# A minibinder against a Uma2 family endonuclease

The starting design is an 84-residue minibinder that lays a strand and a helix against its target, a Uma2 family endonuclease from Rhodospirillales. All structures and binding effects described here are computed, and none is measured.

Target sequence: MYRSLCEAVEARALPCEVYPDGMTVRIDPSTAFEPDALLRCGEPLDPDAITVEDPLLVVEVVSPSSEGSDTGHKLAGYFRVPSIRHYLIVDPLGRLVIHHQRTEGEEIRTRILTAGTLRLDPPGIEVEIEGFFPKQRREG

Starting design: QNELEFLIRLSEDGNSFIVRLKASDSPSSFHAYPDPDNTDIEITTTSLSDEDKRKITFFFKFLYEDFNPDFDDDKLKVKYVELQ

Folding the sequences together gives this model.
Amino acid sequence: MYRSLCEAVEARALPCEVYPDGMTVRIDPSTAFEPDALLRCGEPLDPDAITVEDPLLVVEVVSPSSEGSDTGHKLAGYFRVPSIRHYLIVDPLGRLVIHHQRTEGEEIRTRILTAGTLRLDPPGIEVEIEGFFPKQRREG
Amino acid sequence: QNELEFLIRLSEDGNSFIVRLKASDSPSSFHAYPDPDNTDIEITTTSLSDEDKRKITFFFKFLYEDFNPDFDDDKLKVKYVELQ
């Protein structure tokens, strides 16, 4: 998924950067999350930055090692950060993507996608859903 | 193209939510509140495909688990009541 996002940003020559694991998004003074990836647009961050205050998109990947052991009110938490317009949850084994999108109103629009093209606007990129999943191999 | 959408409104404290289901141009809607002890969900809407029903079940399992890490997905029951 990281590469697919990077390619989509580069294809549009957008002033945006995709960060893999290791960046912190602060929700409030006592709550912060480390998404598996995030996308941010605007002036470049300090190369030493470990906290992002204005992510546009955050991505969480479901894995067997974290299933049922980690907790948090991430849906509510992430959308308390005003800059976040998109929250993606990727299930690579189940081969689906949950797309939570901020609307102009009080509601979050959620779709569950298994194939096709996902448009993320802003910043105005398109990514293929199948690009988020492991490639299926032909078995001999 | 008809798409299945969930419209989620969160409370300010993040401890509850209301969900509306929107499918194509149908006037379908339903509401659910996050309650670890109330996992019986009734959907009054137009006819839904098996794929749509699978997506709805997955959506609620994820949503309840996000709200309550002790959520037991065997307790989630989704009932469909068709509009006439």
């Amino acid at each position: 998924m990281y590469r697919s996002l990077c390619e989509a940003v580069e294809a549009r020559a957008l002033p945006c950067e995709v960060y893999p694991d290791g960046m912190t998004v602060r929700i409030d003074p006592s709550t912060a999350f480390e998404p598996d990836a995030l996308l941010r647009c605007g002036e470049p961050l300090d190369p030493d930055a470990i906290t992002v205050e204005d992510p546009l998109l955050v991505v969480e990947v479901v894995s067997p090692s974290s299933e049922g052991s980690d907790t948090g009110h991430k849906l509510a938490g992430y959308f308390r950060v005003p800059s976040i317009r998109h929250y993606l949850i990727v299930d690579p084994l189940g081969r689906l993507v949950i797309h939570h999108q901020r609307t102009e109103g009080e509601e979050i629009r959620t779709r569950i996608l298994t194939a096709g093209t996902l448009r993320l606007d802003p910043p105005g990129i398109e990514v293929e859903i199948e690009g988020f999943f492991p490639k299926q191999r032909r078995e001999g | 193209q008809n798409e299945l959408e969930f419209l989620i409104r969160l409370s300010e404290d993040g401890n509850s939510f209301i969900v509306r289901l929107k499918a194509s141009d149908s006037p379908s809607s339903f509401h659910a509140y996050p309650d670890p002890d109330n996992t019986d969900i009734e959907i009054t809407t137009t006819s839904l495909s098996d794929e749509d029903k699978r997506k709805i079940t997955f959506f609620f399992k994820f949503l309840y688990e996000d709200f309550n890490p002790d959520f037991d997905d065997d307790k989630l029951k989704v009932k469909y009541v068709e509009l006439q």

The binder's first strand pairs with a target strand, Phe6 and Ile8 making backbone hydrogen bonds to target Thr110 and Ile108. Binder Glu3, Glu5 and Arg20 form salt bridges with target Arg111, Arg109 and Glu107, respectively. From the binder's helix, Phe58 and Phe62 cover a hydrophobic patch comprising target Ile89, Leu96 and Ile98, while Asp66 hydrogen-bonds to the target backbone at Lys74 and Leu75.

Each step mutates the working design, the best binder so far, and is compared with it.

## The loops and the pairing strand

After S24D/P27S/D73V, predicted binding moves neither up nor down. These loop positions make no lasting target contact before or after, which probably explains the indifference. The working design is kept.

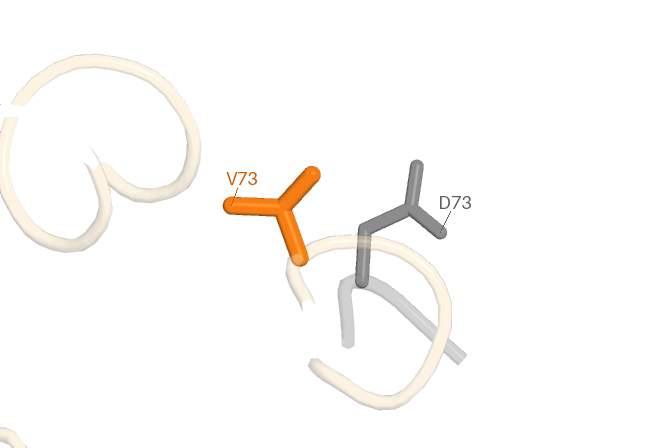
D73V, with no target residue near enough to draw; close-ups show old side chains in gray, new ones in orange and target residues in blue. Throughout, dashed lines are the polar contacts of just the one model drawn; some don't hold up in repeat predictions, and the text doesn't count them.

Predicted affinity following L4M/F6M/F67S turns out far lower, and the model cannot place the binder reliably. Phe6 had rested against target Thr110, whereas Leu4 and Phe67 only grazed the target. Replacing aromatic rings with flexible or polar groups may weaken the interface or the binder's fold. The mutations are discarded.

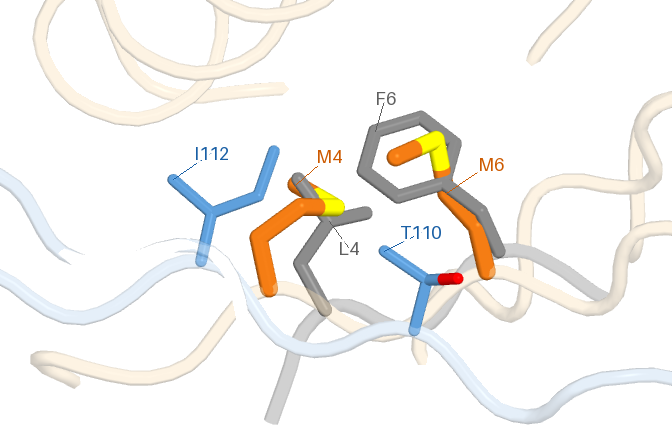
F6M and L4M beside target Thr110 and Ile112.

When I8V/K55M/I56T is modeled, the complex is destabilized, so the working design stands. Val8 preserves the strand pairing. Met55 still meets target Ile112 but cannot make lysine's hydrogen bond to its backbone. Position 56 stays off the interface, although threonine could make the helix less stable. The cost cannot be assigned to any one mutation.

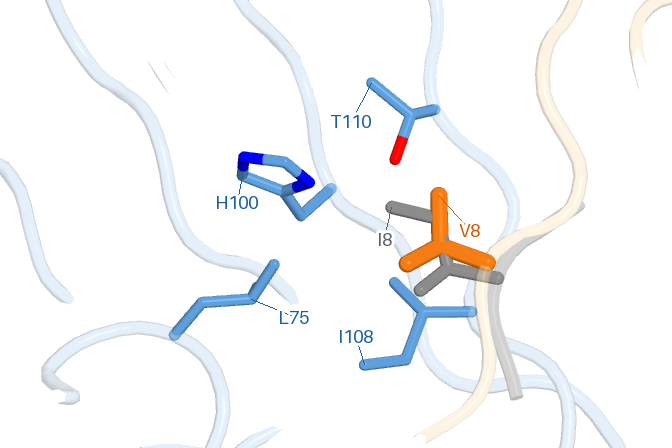
I8V with target Leu75, His100, Ile108 and Thr110.

For E3D/E51D, we would expect binding on par with the working design's, which is retained. The shorter Asp3 keeps the salt bridge to target Arg111, suggesting that charge matters more than reach here. Asp51 gives up only a glancing contact with target Thr114.

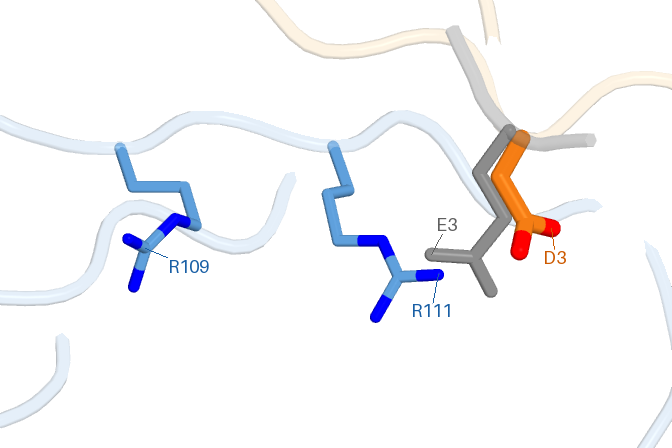
E3D near target Arg109 and Arg111.

## Where helix and strand meet the target

With F6Y/F59W, predicted binding falls sharply and no dependable complex emerges, so neither mutation is kept. Both phenylalanines had lain against target Thr110. Enlarging both rings may overcrowd this shared space.

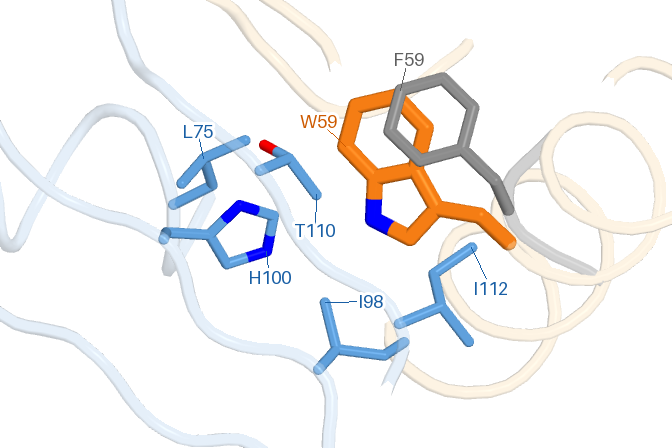
F59W among target Leu75, Ile98, His100, Thr110 and Ile112.

Computed affinity following I8A/R54I/D66Y is much lower, with the binder's placement uncertain, and the set is dropped. Alanine removes bulk from the pairing strand, and isoleucine replaces an arginine that brushed target Leu96 and Thr114. Tyrosine removes the Asp66 carboxylate, a group well suited to accepting hydrogen bonds from the target backbone. Any of these could contribute.

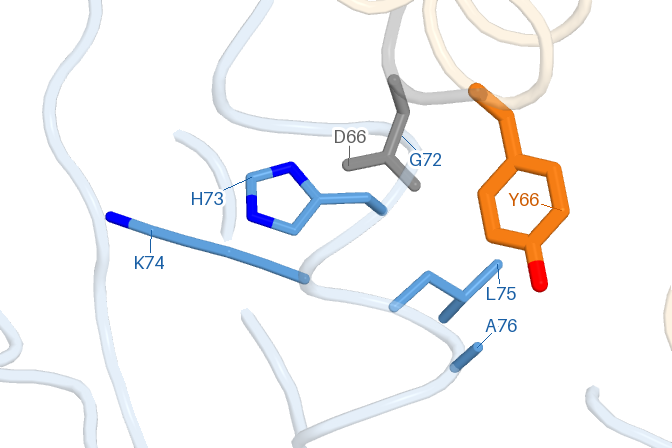
D66Y beside target residues Gly72 to Ala76.

Modeling E51K/L63F strongly destabilizes the complex, leaving no trustworthy arrangement, and the pair is rejected. The mutations reverse a charge and enlarge a side chain on the helix. Glu51 and Leu63 had only skimmed target Thr114 and Leu75, respectively, so the contacts do not explain a loss this large.

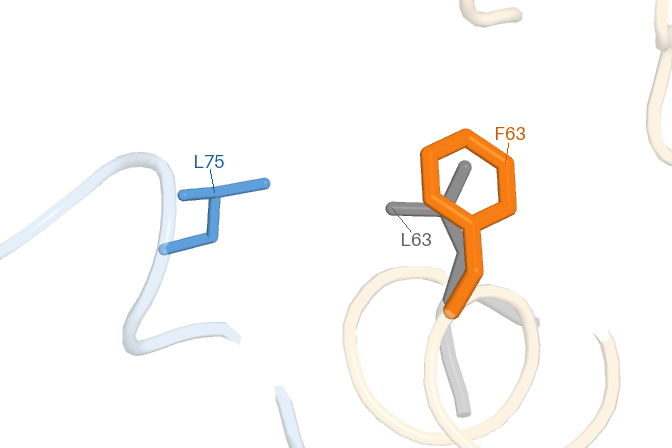
L63F near target Leu75.

L7F/F59Q/D66N is expected to bind far more weakly, again without a reliable placement, and is set aside. Leu7 had lain across target Glu107 and Arg109, where a ring may fit poorly. Glutamine puts a polar group where Phe59 met target Thr110, and asparagine neutralizes Asp66. Both replacements of Asp66 thus accompany large losses, though never alone.

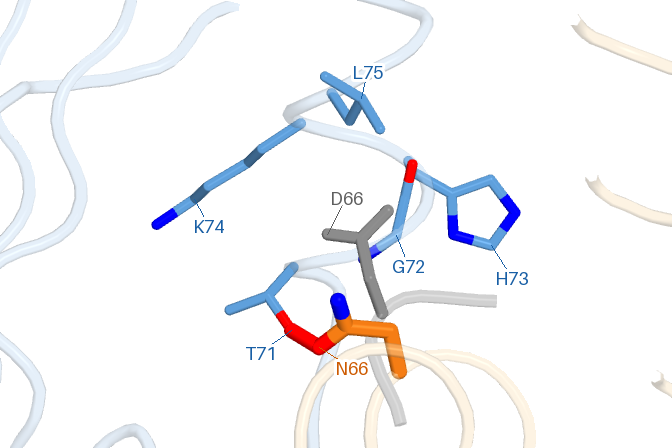
D66N beside target residues Thr71 to Leu75.

After I8V/K55M/F59L, predicted binding moves upward, and this becomes the working design. Val8 adds contact with target Thr110, Met55 spans target Leu96, Ile112 and Thr114, and Leu59 meets both Thr110 and Ile112. Strand pairing also extends, joining binder Asn2 and Leu4 to target Thr114 and Ile112.

The earlier, weaker variant also carried I8V/K55M, so the difference lies in gaining Leu59, keeping Ile56, or both. A smaller hydrophobic residue at 59 plausibly lets the helix and strand settle closer to the target.

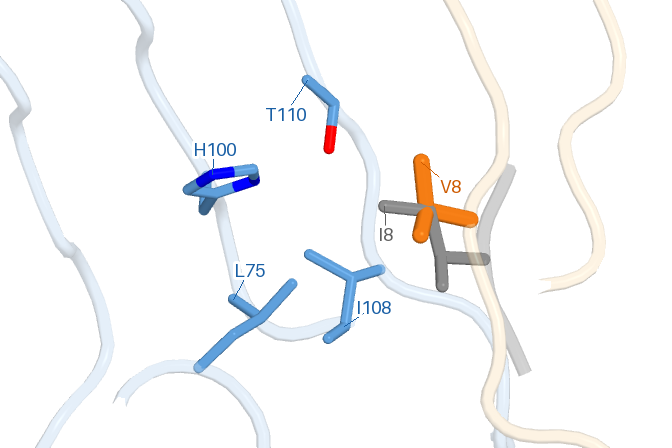
I8V with target Leu75, His100, Ile108 and Thr110.

## The helix face and its following loop

Predicted affinity following F58R/P69A turns out lower, and the working design stays. Arg58 gains a salt bridge to target Asp91 but loses phenylalanine's contact with target Ile98. Ala69 largely withdraws from the target loop at Asp70 to Gly72, and binder Arg54 loses its hydrogen bond to the backbone of target Gly94. The new charge pair apparently does not repay these losses.

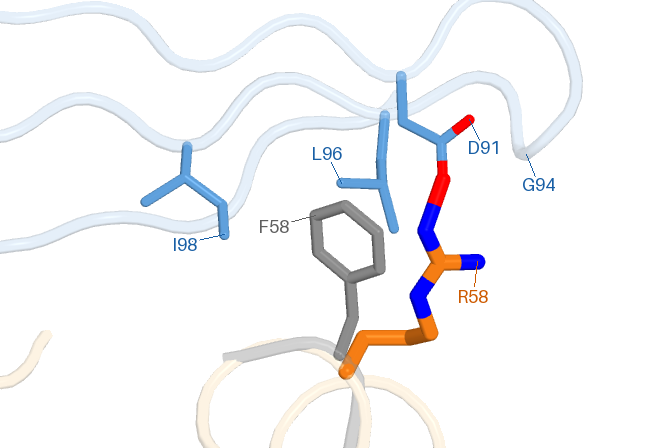
F58R with target Asp91, Gly94, Leu96 and Ile98.

When L4M/F62Y is modeled, the complex is less stable, so the pair is not adopted. Met4 keeps its backbone pairing. Tyr62 hydrogen-bonds to target Tyr87 and retains target Ile89 and Ile98, but loses Leu75 and His100, while binder Met55 leaves target Leu96. The longer aromatic side chain may shift the helix, although Met4 could share the blame.

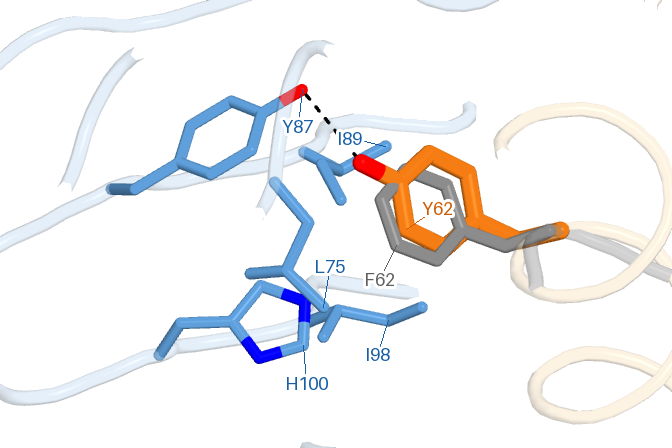
F62Y among target Leu75, Tyr87, Ile89, Ile98 and His100.

For R9I/M55L, we would expect much weaker binding, and the working design is unchanged. Ile9 touches target Glu106 and Glu107 without offering arginine's complementary charge. Leu55 holds target Ile112 and Thr114 but no longer reaches Leu96, from which binder Arg54 also parts. Poorer charge matching and shorter reach are both plausible causes, and new contacts from binder Leu10 evidently do not compensate.

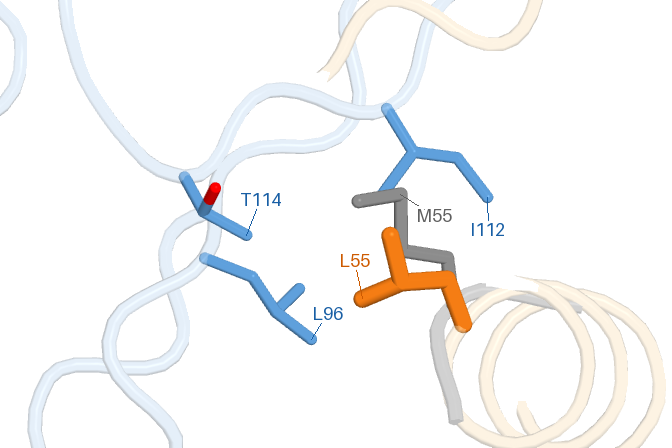
M55L with target Leu96, Ile112 and Thr114.

With E3D/L63E/P69D, predicted binding drops steeply and the model finds no convincing complex, so the set is discarded. Asp3 was tolerated earlier, which directs suspicion elsewhere. Glu63 puts a charge near hydrophobic target Leu75, and Asp69 replaces a proline that lay against target Asp70, inviting repulsion.

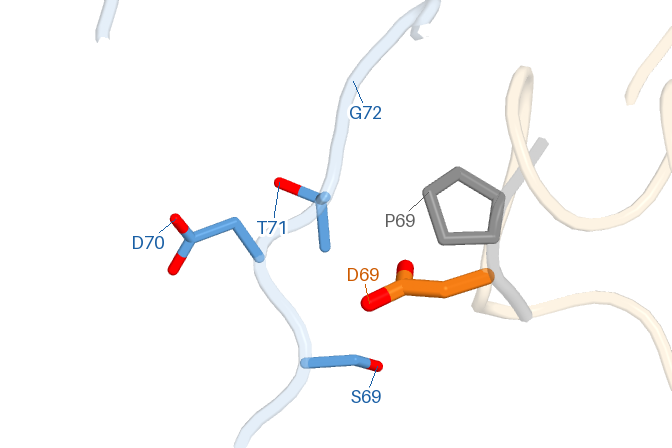
P69D beside target Ser69, Asp70, Thr71 and Gly72.

Computed affinity following K22I/F62Q is higher, and both mutations enter the working design. Loop position 22 stays clear of the target. Gln62 keeps target Ile89 and Ile98 while giving up Leu75, Tyr87 and His100; binder Phe58 now reaches target Val62, and Leu59 reaches target Ile98. A slimmer, flexible side chain may let its neighbors seat better, which would fit the tyrosine result, but an indirect effect of Ile22 cannot be excluded.

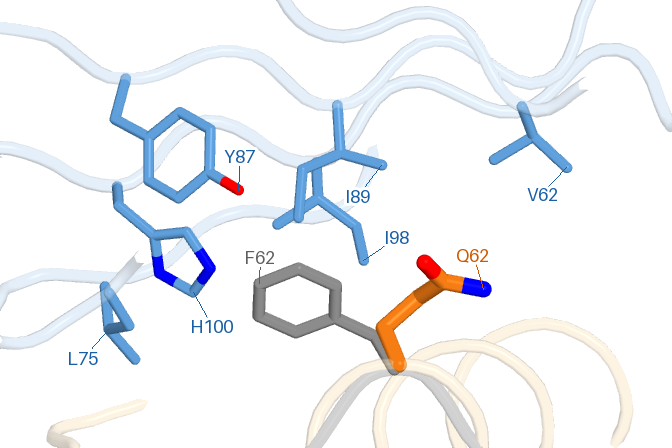
F62Q among target Val62, Leu75, Tyr87, Ile89, Ile98 and His100.

## The charged strand face and the periphery

Modeling E5A/V8T/R9Y destabilizes the complex, and the mutations are not carried forward. Ala5 forfeits the salt bridge to target Arg109. Thr8 retains the strand pairing and hydrogen-bonds to target Thr110, while Tyr9 stays against target Glu107 without a positive charge. The lost charge complementarity probably outweighs the new bond.

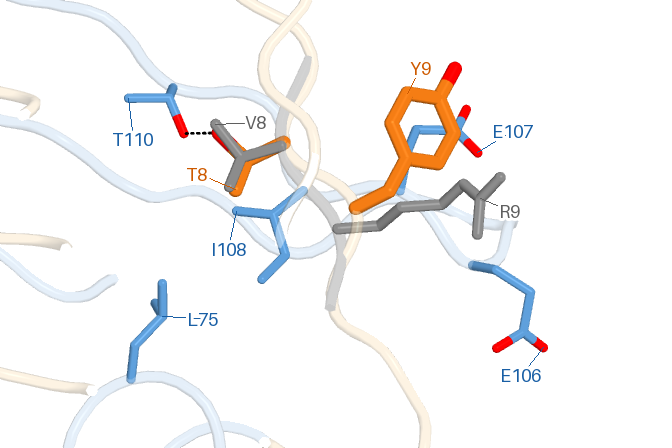
V8T and R9Y with target Leu75, Glu106, Glu107, Ile108 and Thr110.

T44Y/T46P/F67L is expected to bind about as well as the working design, which remains in place. Positions 44 and 46 have no persistent target contact, and Leu67 grazes target His73 much as phenylalanine did.

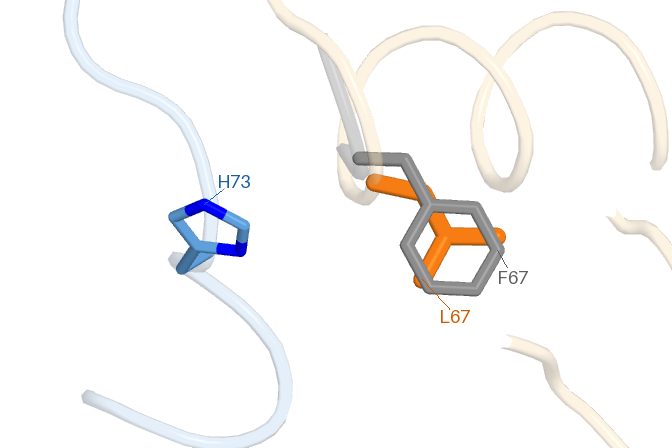
F67L near target His73.

## What the target wants

The best design overall carries I8V/K22I/K55M/F59L/F62Q. It is predicted to bind better than the starting design, with a confidently modeled interface.

Final design: QNELEFLVRLSEDGNSFIVRLIASDSPSSFHAYPDPDNTDIEITTTSLSDEDKRMITFLFKQLYEDFNPDFDDDKLKVKYVELQ

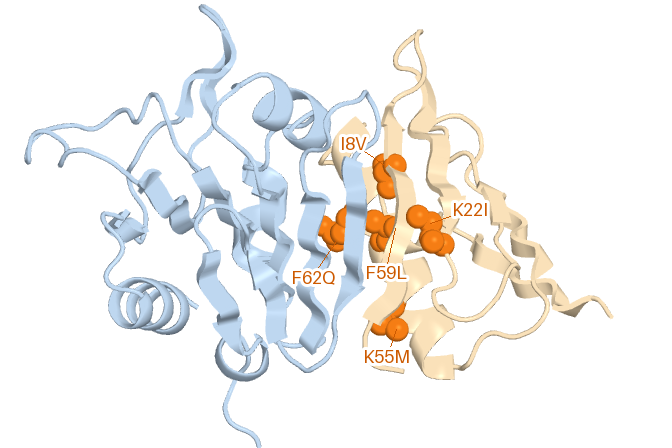
The final complex, with the target in pale blue, the binder in pale orange and side chains that differ from the start as orange spheres.

The predictions favor a binder strand that pairs with the target from Ile108 to Thr114, with Phe6 and Val8 against target Thr110. They favor acidic residues at binder positions 3 and 5, facing target Arg111 and Arg109, and arginine at 9 beside target Glu107.

On the binder's helix, the preferred combination is a long hydrophobic Met55, an aromatic Phe58, a compact Leu59 and a slim Gln62, together covering target Ile89, Leu96, Ile98 and Ile112. Binder Asp66 and Pro69 hold the target segment from Thr71 to Leu75.

The predictions disfavor enlarging the rings at binder positions 6, 59 and 62, placing charge at 58 or 63, and replacing Arg9, Asp66 or Pro69. New polar bonds do not by themselves raise predicted affinity. Because the mutations were tested in groups, these preferences are firmer for combinations than for single residues.